The starting design is a 113-residue nanobody, modelled against glutaredoxin from Marinovum with its CDR2 loop and nearby framework forming most of the interface.

Target sequence: MSAPRPPMLIYSRSCRPCLRLARLARALSLGQLELRAAEDLPELPAEWRGQPVLCLPDGRSRIGAEAVIRALPGAVCGALVTRSRGKARHPQT

Starting nanobody: EVQLVESGGGVVQPGGSLRLSCVASRISVEDTIMAWYRQTPGNQRDWLATILSNGYIFYADSVKGRFTVSRDNAKNTVYLQMNSLRPEDTALYYCRDYDNNYWGQGTLVTVSS

The predicted pose of the binder on its target:
């Protein structure tokens, strides 16, 4: 079994509260939450413009500040659990 | 220098399917942000889809659910599977190495009855 990929939060550099939340969430996930600035990516889906987006390992996306805030604690916890199982010495079978 | 060669274009009836290929050289497609675009005469290139190096894939609304991107790292190739094709999908299709800003020459897709 391969470890699932980490969750990814797309944020805008121009939103300072968003950046602070993103950095805190990554720290709480022990670096397992990937961060991407929207400004460093090619085109994104039109419905994502001007909004933060949380991409989940199962392929779902949470679009907009409210949806991201509601989903972020679970995504951070899930990333920590996956890291523990995938990075443990002699990973679980 | 990066080279990207698209292939797989052709003529197809509405509702049909095609799979486009983009073979890369001098880069590894798994380490690069790769994207698909299309262009009709007199217009700017339209973004269709992106695959990030970490494997996340994003689609434009116009193609979501019909087009699928995949990657074969052993063949250093990115694919665009196009299903349920429509006449408005007629265009020259390009792949792009976003990180290095290289483009392929394009492959023509024509959808007509």
């Amino acid at each position: 079994m391969s470890a699932p990929r980490p969750p990814m939060l797309i944020y805008s550099r121009s939103c300072r509260p968003c950046l602070r939340l993103a950095r805190l969430a990554r720290a709480l996930s022990l670096g397992q939450l990937e961060l991407r600035a929207a400004e460093d990516l090619p085109e994104l889906p039109a419905e994502w413009r001007g909004q933060p987006v949380l991409c989940l390992p199962d392929g779902r996306s949470r679009i907009g500040a409210e949806a991201v805030i509601r989903a972020l604690p679970g995504a951070v916890c899930g990333a920590l659990v996956t890291r523990s199982r995938g990075k443990a010495r002699h990973p679980q079978t | 220098e990066v080279q990207l060669v698209e292939s797989g274009g052709g003529v197809v009836q509405p509702g049909g399917s095609l799979r486009l290929s983009c073979v890369a050289s001098r880069i590894s497609v798994e380490d690069t942000i790769m994207a698909w675009y299309r262009q009709t005469p007199g217009n700017q290139r339209d973004w269709l889809a992106t695959i990030l190096s970490n494997g996340y894939i994003f689609y434009a609304d116009s193609v979501k659910g019909r087009f699928t991107v995949s990657r074969d790292n052993a063949k250093n190739t990115v694919y665009l599977q196009m299903n349920s094709l429509r006449p408005e999908d007629t265009a020259l299709y390009y792949c792009r190495d976003y990180d290095n800003n290289y483009w392929g020459q394009g492959t023509l897709v024509t959808v007509s009855s």

Nothing here is measured in a lab: the structures and the effect of each swap are both model predictions. Numbering runs sequentially along each chain, not by an antibody scheme.

In CDR2, the binder's L52, Y56 and F58 cover a largely hydrophobic target surface that includes M8, L44, W48 and C55. The target's L41–P45 loop rests against the binder's I33 in CDR1, Y37 and W47 in the framework, T50 in CDR2 and Y98 in CDR3. This design is the first baseline, and each variant is built on and compared with the baseline of the moment.

The first variant pairs T50I with L52V, and computed binding falls sharply. In the baseline, T50 touches the target's P42, while L52 lies against its M8 and L41. Valine may be too short for that reach, and isoleucine may crowd the proline, but the model finds no reliable pose to show either.

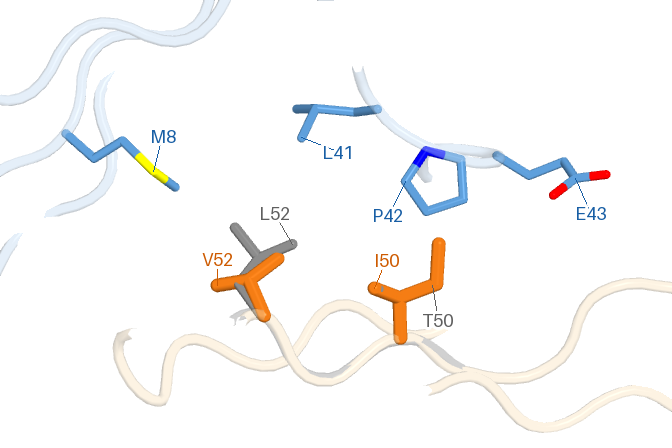
L52V and T50I laid onto the baseline pose near the target's M8, L41 and P42, with old side chains gray, new ones orange and target residues blue. Each close-up shows one of several predicted models, with close polar atoms joined by dashes; the text goes by what most predictions agree on, which may be fewer bonds.

With L52R, Y56F and R96L, the nanobody is predicted to bind much worse. Arginine brings charge to leucine's nonpolar contacts, and phenylalanine lacks the hydroxyl with which Y56 can hydrogen bond to the target backbone at P6 and C55. The binder's R96 has no regular contact to lose. No dependable pose emerges, and the swaps cannot be judged separately.

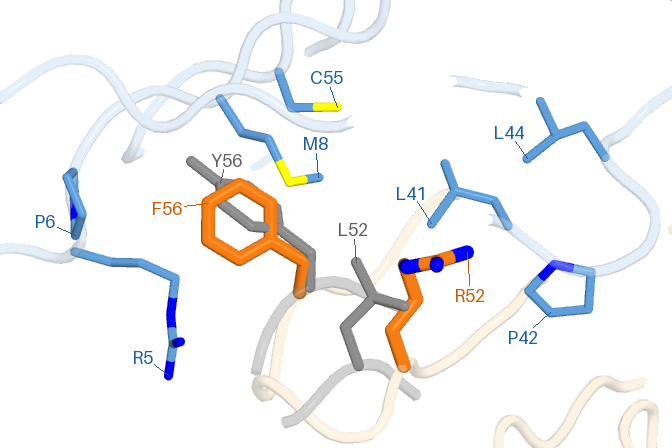
Y56F and L52R beside the target's R5, P6, M8, L41 and C55.

Combining L52W and Y98N is predicted to be strongly deleterious. Tryptophan may be too bulky for leucine's place beside the target's M8, while asparagine removes a ring that lies on its L41 and P42. The placement becomes too uncertain to tell which matters.

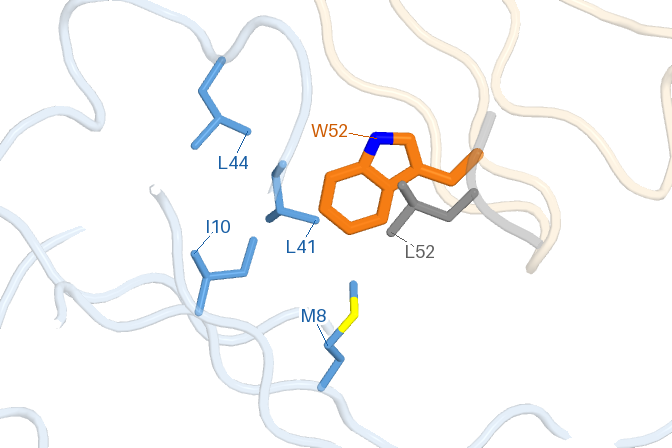
L52W among the target's M8, I10, L41 and L44.

T50K with N54H makes binding far less likely, by the model. A long, charged lysine replaces the small threonine against the target's P42, and histidine may not reproduce the hydrogen bond from N54 to the target's E34. Either could explain why the model no longer settles on a pose.

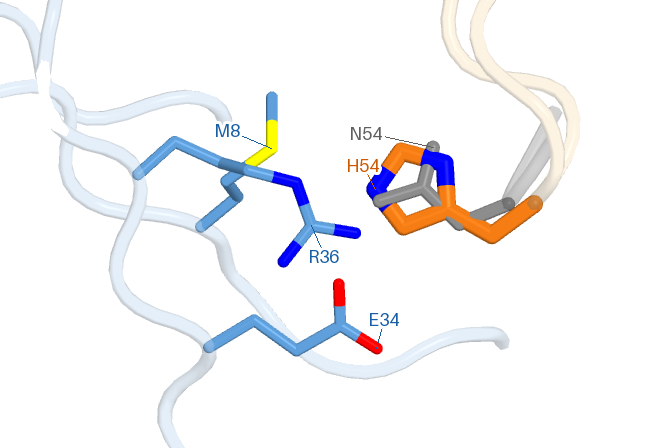
N54H laid onto the baseline pose near the target's M8, E34 and R36.

Next come I33A and Y98W, and computed binding goes up. Alanine only grazes the target's P42, where isoleucine sat against it. Tryptophan keeps the contacts with L41 and P42 but not tyrosine's hydrogen bond to the L41 backbone. The binder's L52 now reaches P42 too, while F58 leaves the target's I10. A broader ring may cover this loop better, though the gain belongs to the pair. This variant becomes the baseline.

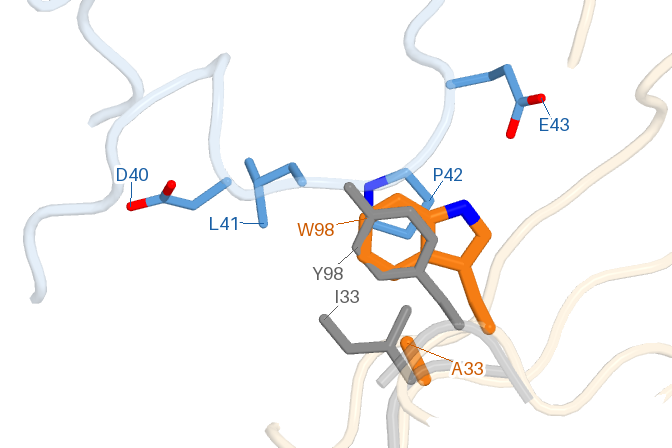
Y98W and I33A beside the target's D40, L41, P42 and E43.

G55S and F58S together send computed binding steeply down, leaving no credible pose. The binder's G55 only brushes the target's R5, but F58 covers its L44, P45, W48 and C55. A small polar serine would probably leave that patch bare, and losing glycine could also strain the CDR2 turn.

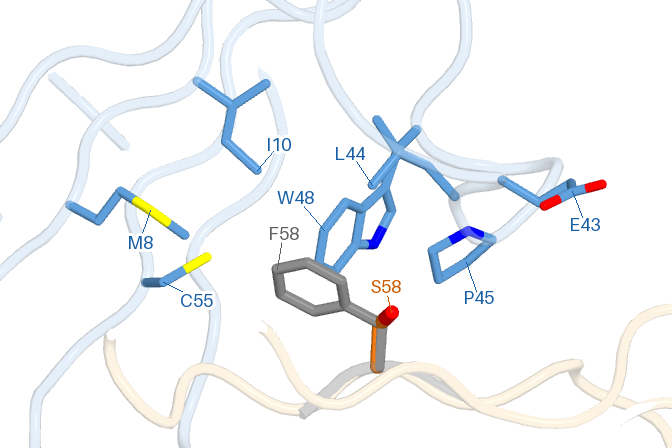
F58S laid onto the baseline pose near the target's L44, P45, W48 and C55.

The variant with L52M and W98I is predicted to bind far worse. Both old side chains rest on the target's L41 and P42, and L52 also meets M8. The replacements are still hydrophobic, so shape may matter as much as greasiness, but no trustworthy pose is available to check.

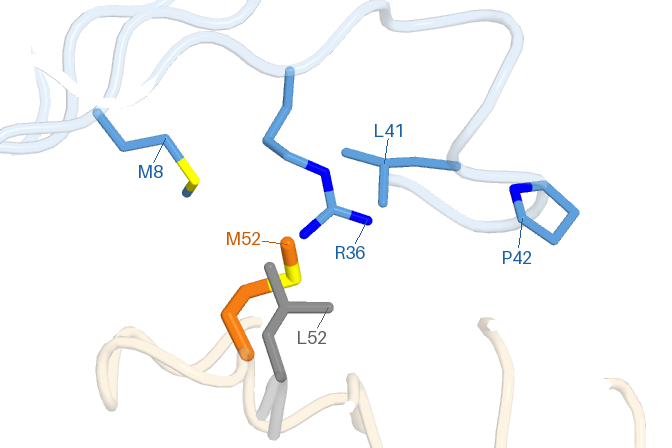
L52M near the target's M8, R36, L41 and P42.

For S53K with Y56L, the model makes binding much less likely and cannot place the nanobody with confidence. The binder's S53 has no stable contact, whereas Y56 lies against the target's R5, M8, C55 and L56. Leucine gives up both the flat ring and the hydroxyl, and lysine may be unwelcome near the target's arginines.

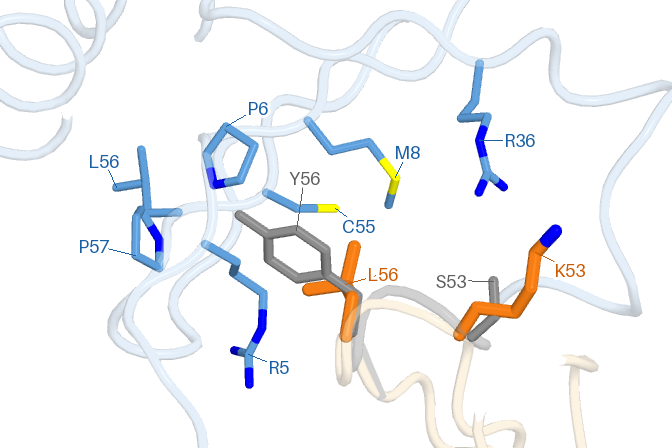
Y56L and S53K laid onto the baseline pose near the target's R5, M8, R36, C55 and L56.

Y56F plus W98S lowers computed binding. F56 stays on the target's M8, C55 and L56 and trades R5 for P7, but loses tyrosine's backbone hydrogen bonds. S98 keeps P42, releases L41 and hydrogen bonds to the target's E43. The binder's T50 leaves P42 to bond with E43 as well, and its R96 and K64 form salt bridges with the target's E43 and E47. These polar gains apparently fail to repay the losses.

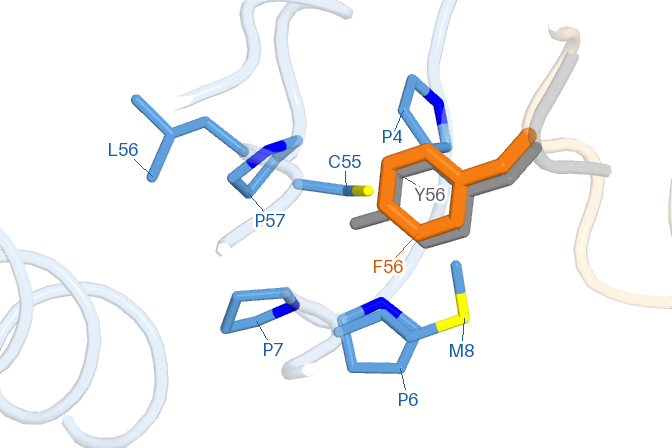
Y56F beside the target's P6, P7, M8, C55 and L56.

The combination of A33I, Y56F and F58I is predicted to be beneficial. The pose shifts, moving F56 onto the target's W48, C55, G59, R60 and S61. The smaller I58 retains P45 and W48, and the restored I33 now meets the target's R36. In CDR1, E30 gains a backbone hydrogen bond and D31 a salt bridge with the target's R5, and in CDR2, L52 reaches its C55. The framework's Y37 loses the target's E43, and W47 loses L44.

Y56F also appears in two earlier losing variants, so its value probably depends on its companions and the pose. All three swaps enter the baseline.

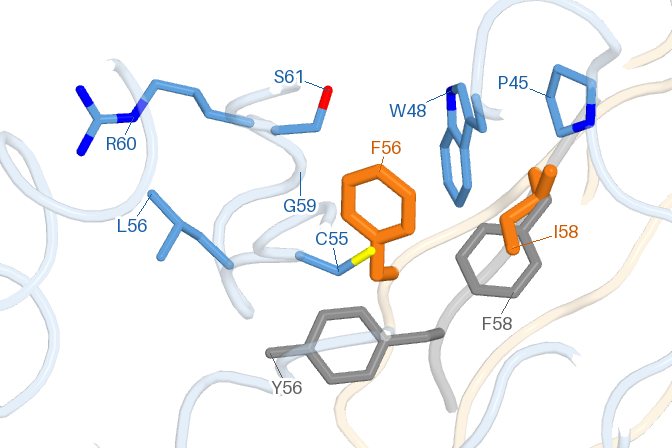
Y56F and F58I against the target's P45, W48, C55, G59, R60 and S61.

Introducing L52I and D99F brings a large drop in computed binding, with no convincing pose. In the shifted baseline, L52 sits on the target's M8 and C55, and D99 forms a salt bridge with its R36. Phenylalanine cannot pair with that charge, and isoleucine's earlier branching may fit less well.

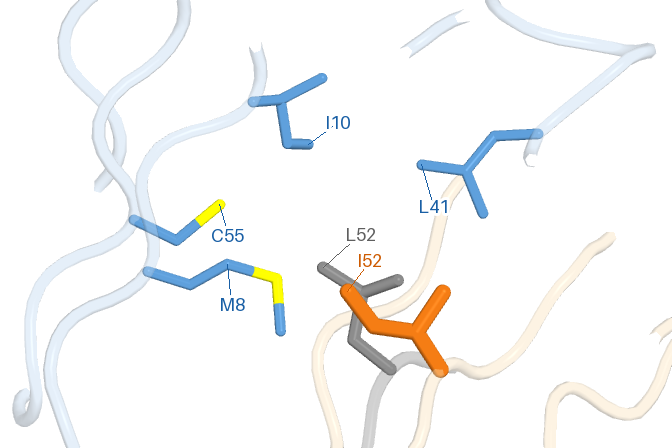
L52I among the target's M8, I10, L41 and C55.

With I33M and S53T, predicted binding is worse. Methionine keeps the target's R36 and adds L41, while threonine, like serine, only skims its R5, M8 and E34. The contacts do not explain the decline.

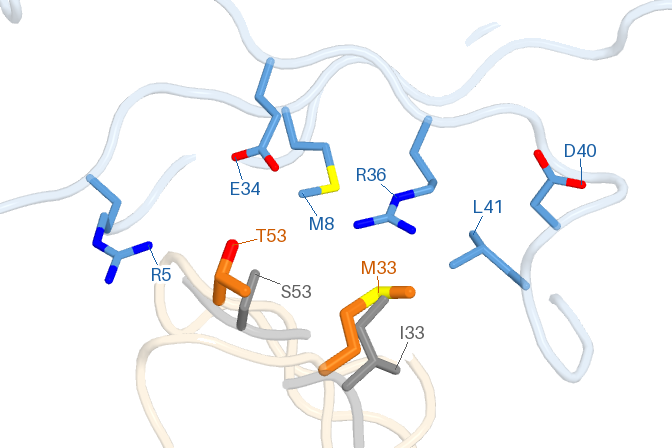
I33M and S53T near the target's R5, M8, E34, R36 and L41.

D31N with D99M leaves the nanobody far less likely to bind, by the model, and its position unresolved. The two aspartates form salt bridges with the target's R5 and R36, respectively. Asparagine keeps aspartate's shape without its charge, and methionine keeps neither, so lost charge pairing is a plausible cause.

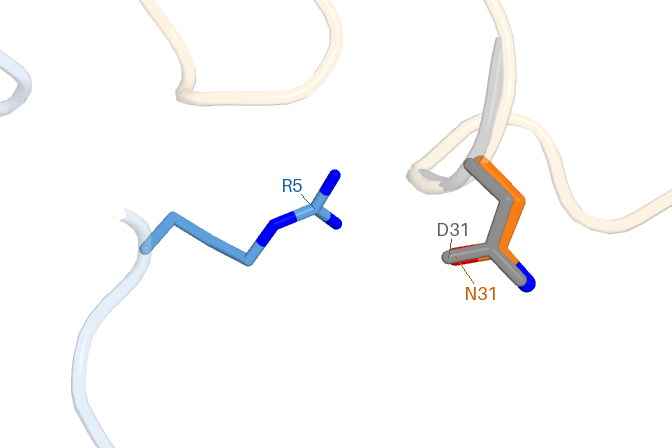
D31N laid onto the baseline pose beside the target's R5.

When S53T is paired with W98N, the nanobody is predicted to bind better. T53 now hydrogen bonds to the target's E34. N98 preserves the hydrogen bond that W98 makes to the target's D40 backbone in this pose, and still touches P42. It gives up packing on D40 and L41, but the binder's I33 picks up L41 and W47 gains P42. A large ring therefore seems dispensable here. Since S53T is also in a losing variant, it cannot take the credit alone. Both swaps join the baseline.

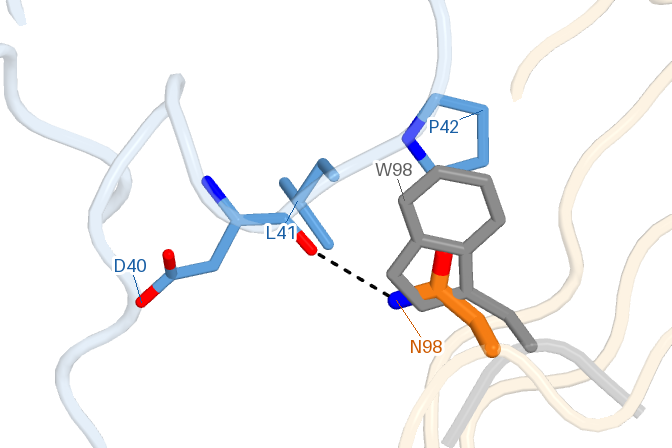
W98N beside the target's D40, L41 and P42.

The model rates F56S with D99Y as strongly deleterious and offers no firm pose. Serine cannot cover the target surface from W48 to S61 that phenylalanine touches, and tyrosine removes the charge facing its R36. Either loss could be responsible.

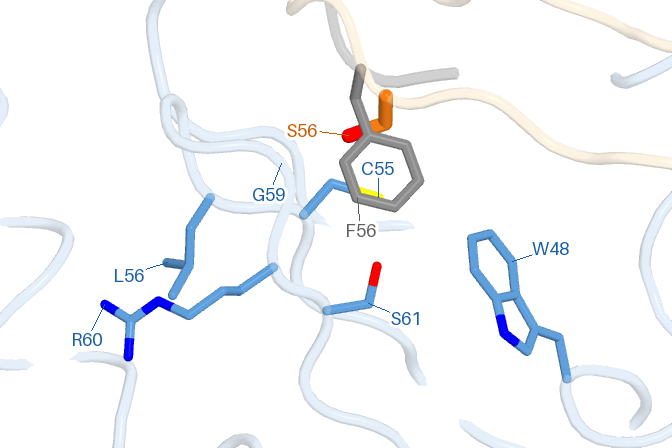
F56S near the target's W48, C55, G59, R60 and S61.

Under T50L, F56W and N98L, computed binding goes far down. The leucines replace polar side chains beside the target's P42, and L98 has no side-chain donor for the D40 backbone. Tryptophan may overfill the place of F56 beside the target's W48. With the pose uncertain, crowding remains an inference.

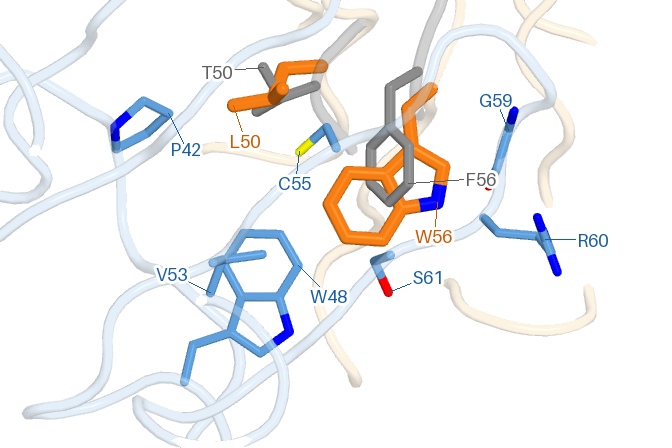
F56W and T50L near the target's P42, W48, C55 and S61.

The best design is the baseline carrying S53T, Y56F, F58I and Y98N relative to the start. It is predicted to bind far better than the starting nanobody, with a confidently modelled interface.

Final nanobody: EVQLVESGGGVVQPGGSLRLSCVASRISVEDTIMAWYRQTPGNQRDWLATILTNGFIIYADSVKGRFTVSRDNAKNTVYLQMNSLRPEDTALYYCRDNDNNYWGQGTLVTVSS

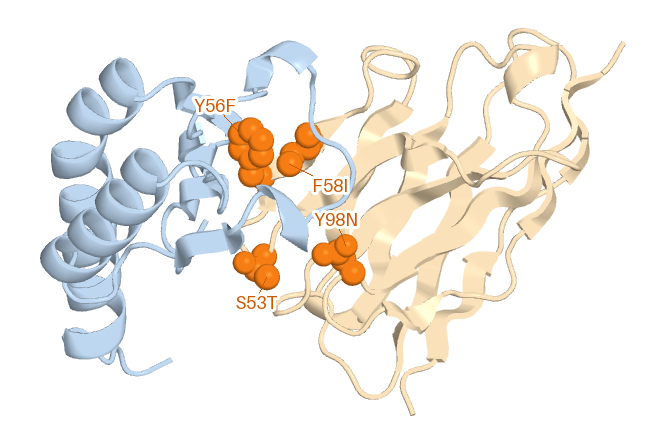
The final complex, with the target pale blue, the binder pale orange and side chains that differ from the start as orange spheres.

For this target, the predictions favor a well-fitted hydrophobic center in CDR2: L52 on the target's M8 and C55, F56 on its W48, C55 and G59–S61, and I58 on its P45 and W48. Around that center, they favor acidic side chains at binder positions 31 and 99, facing the target's R5 and R36, and I33 against its R36 and L41. Compact polar residues complete the interface: T53 bonds to the target's E34, N54 to its backbone at P6 and C55, and N98 to its backbone at D40, while T50 and the framework's W47 rest on its P42.

The predictions argue against replacing the binder's L52, enlarging T50, neutralizing its two aspartates, or putting serine at 56 or 58. Leucine and tryptophan at 56 also appear only in losing variants. Because every variant combines swaps, these warnings are patterns rather than isolated effects, and a swap is best judged together with its neighbors and the pose they share.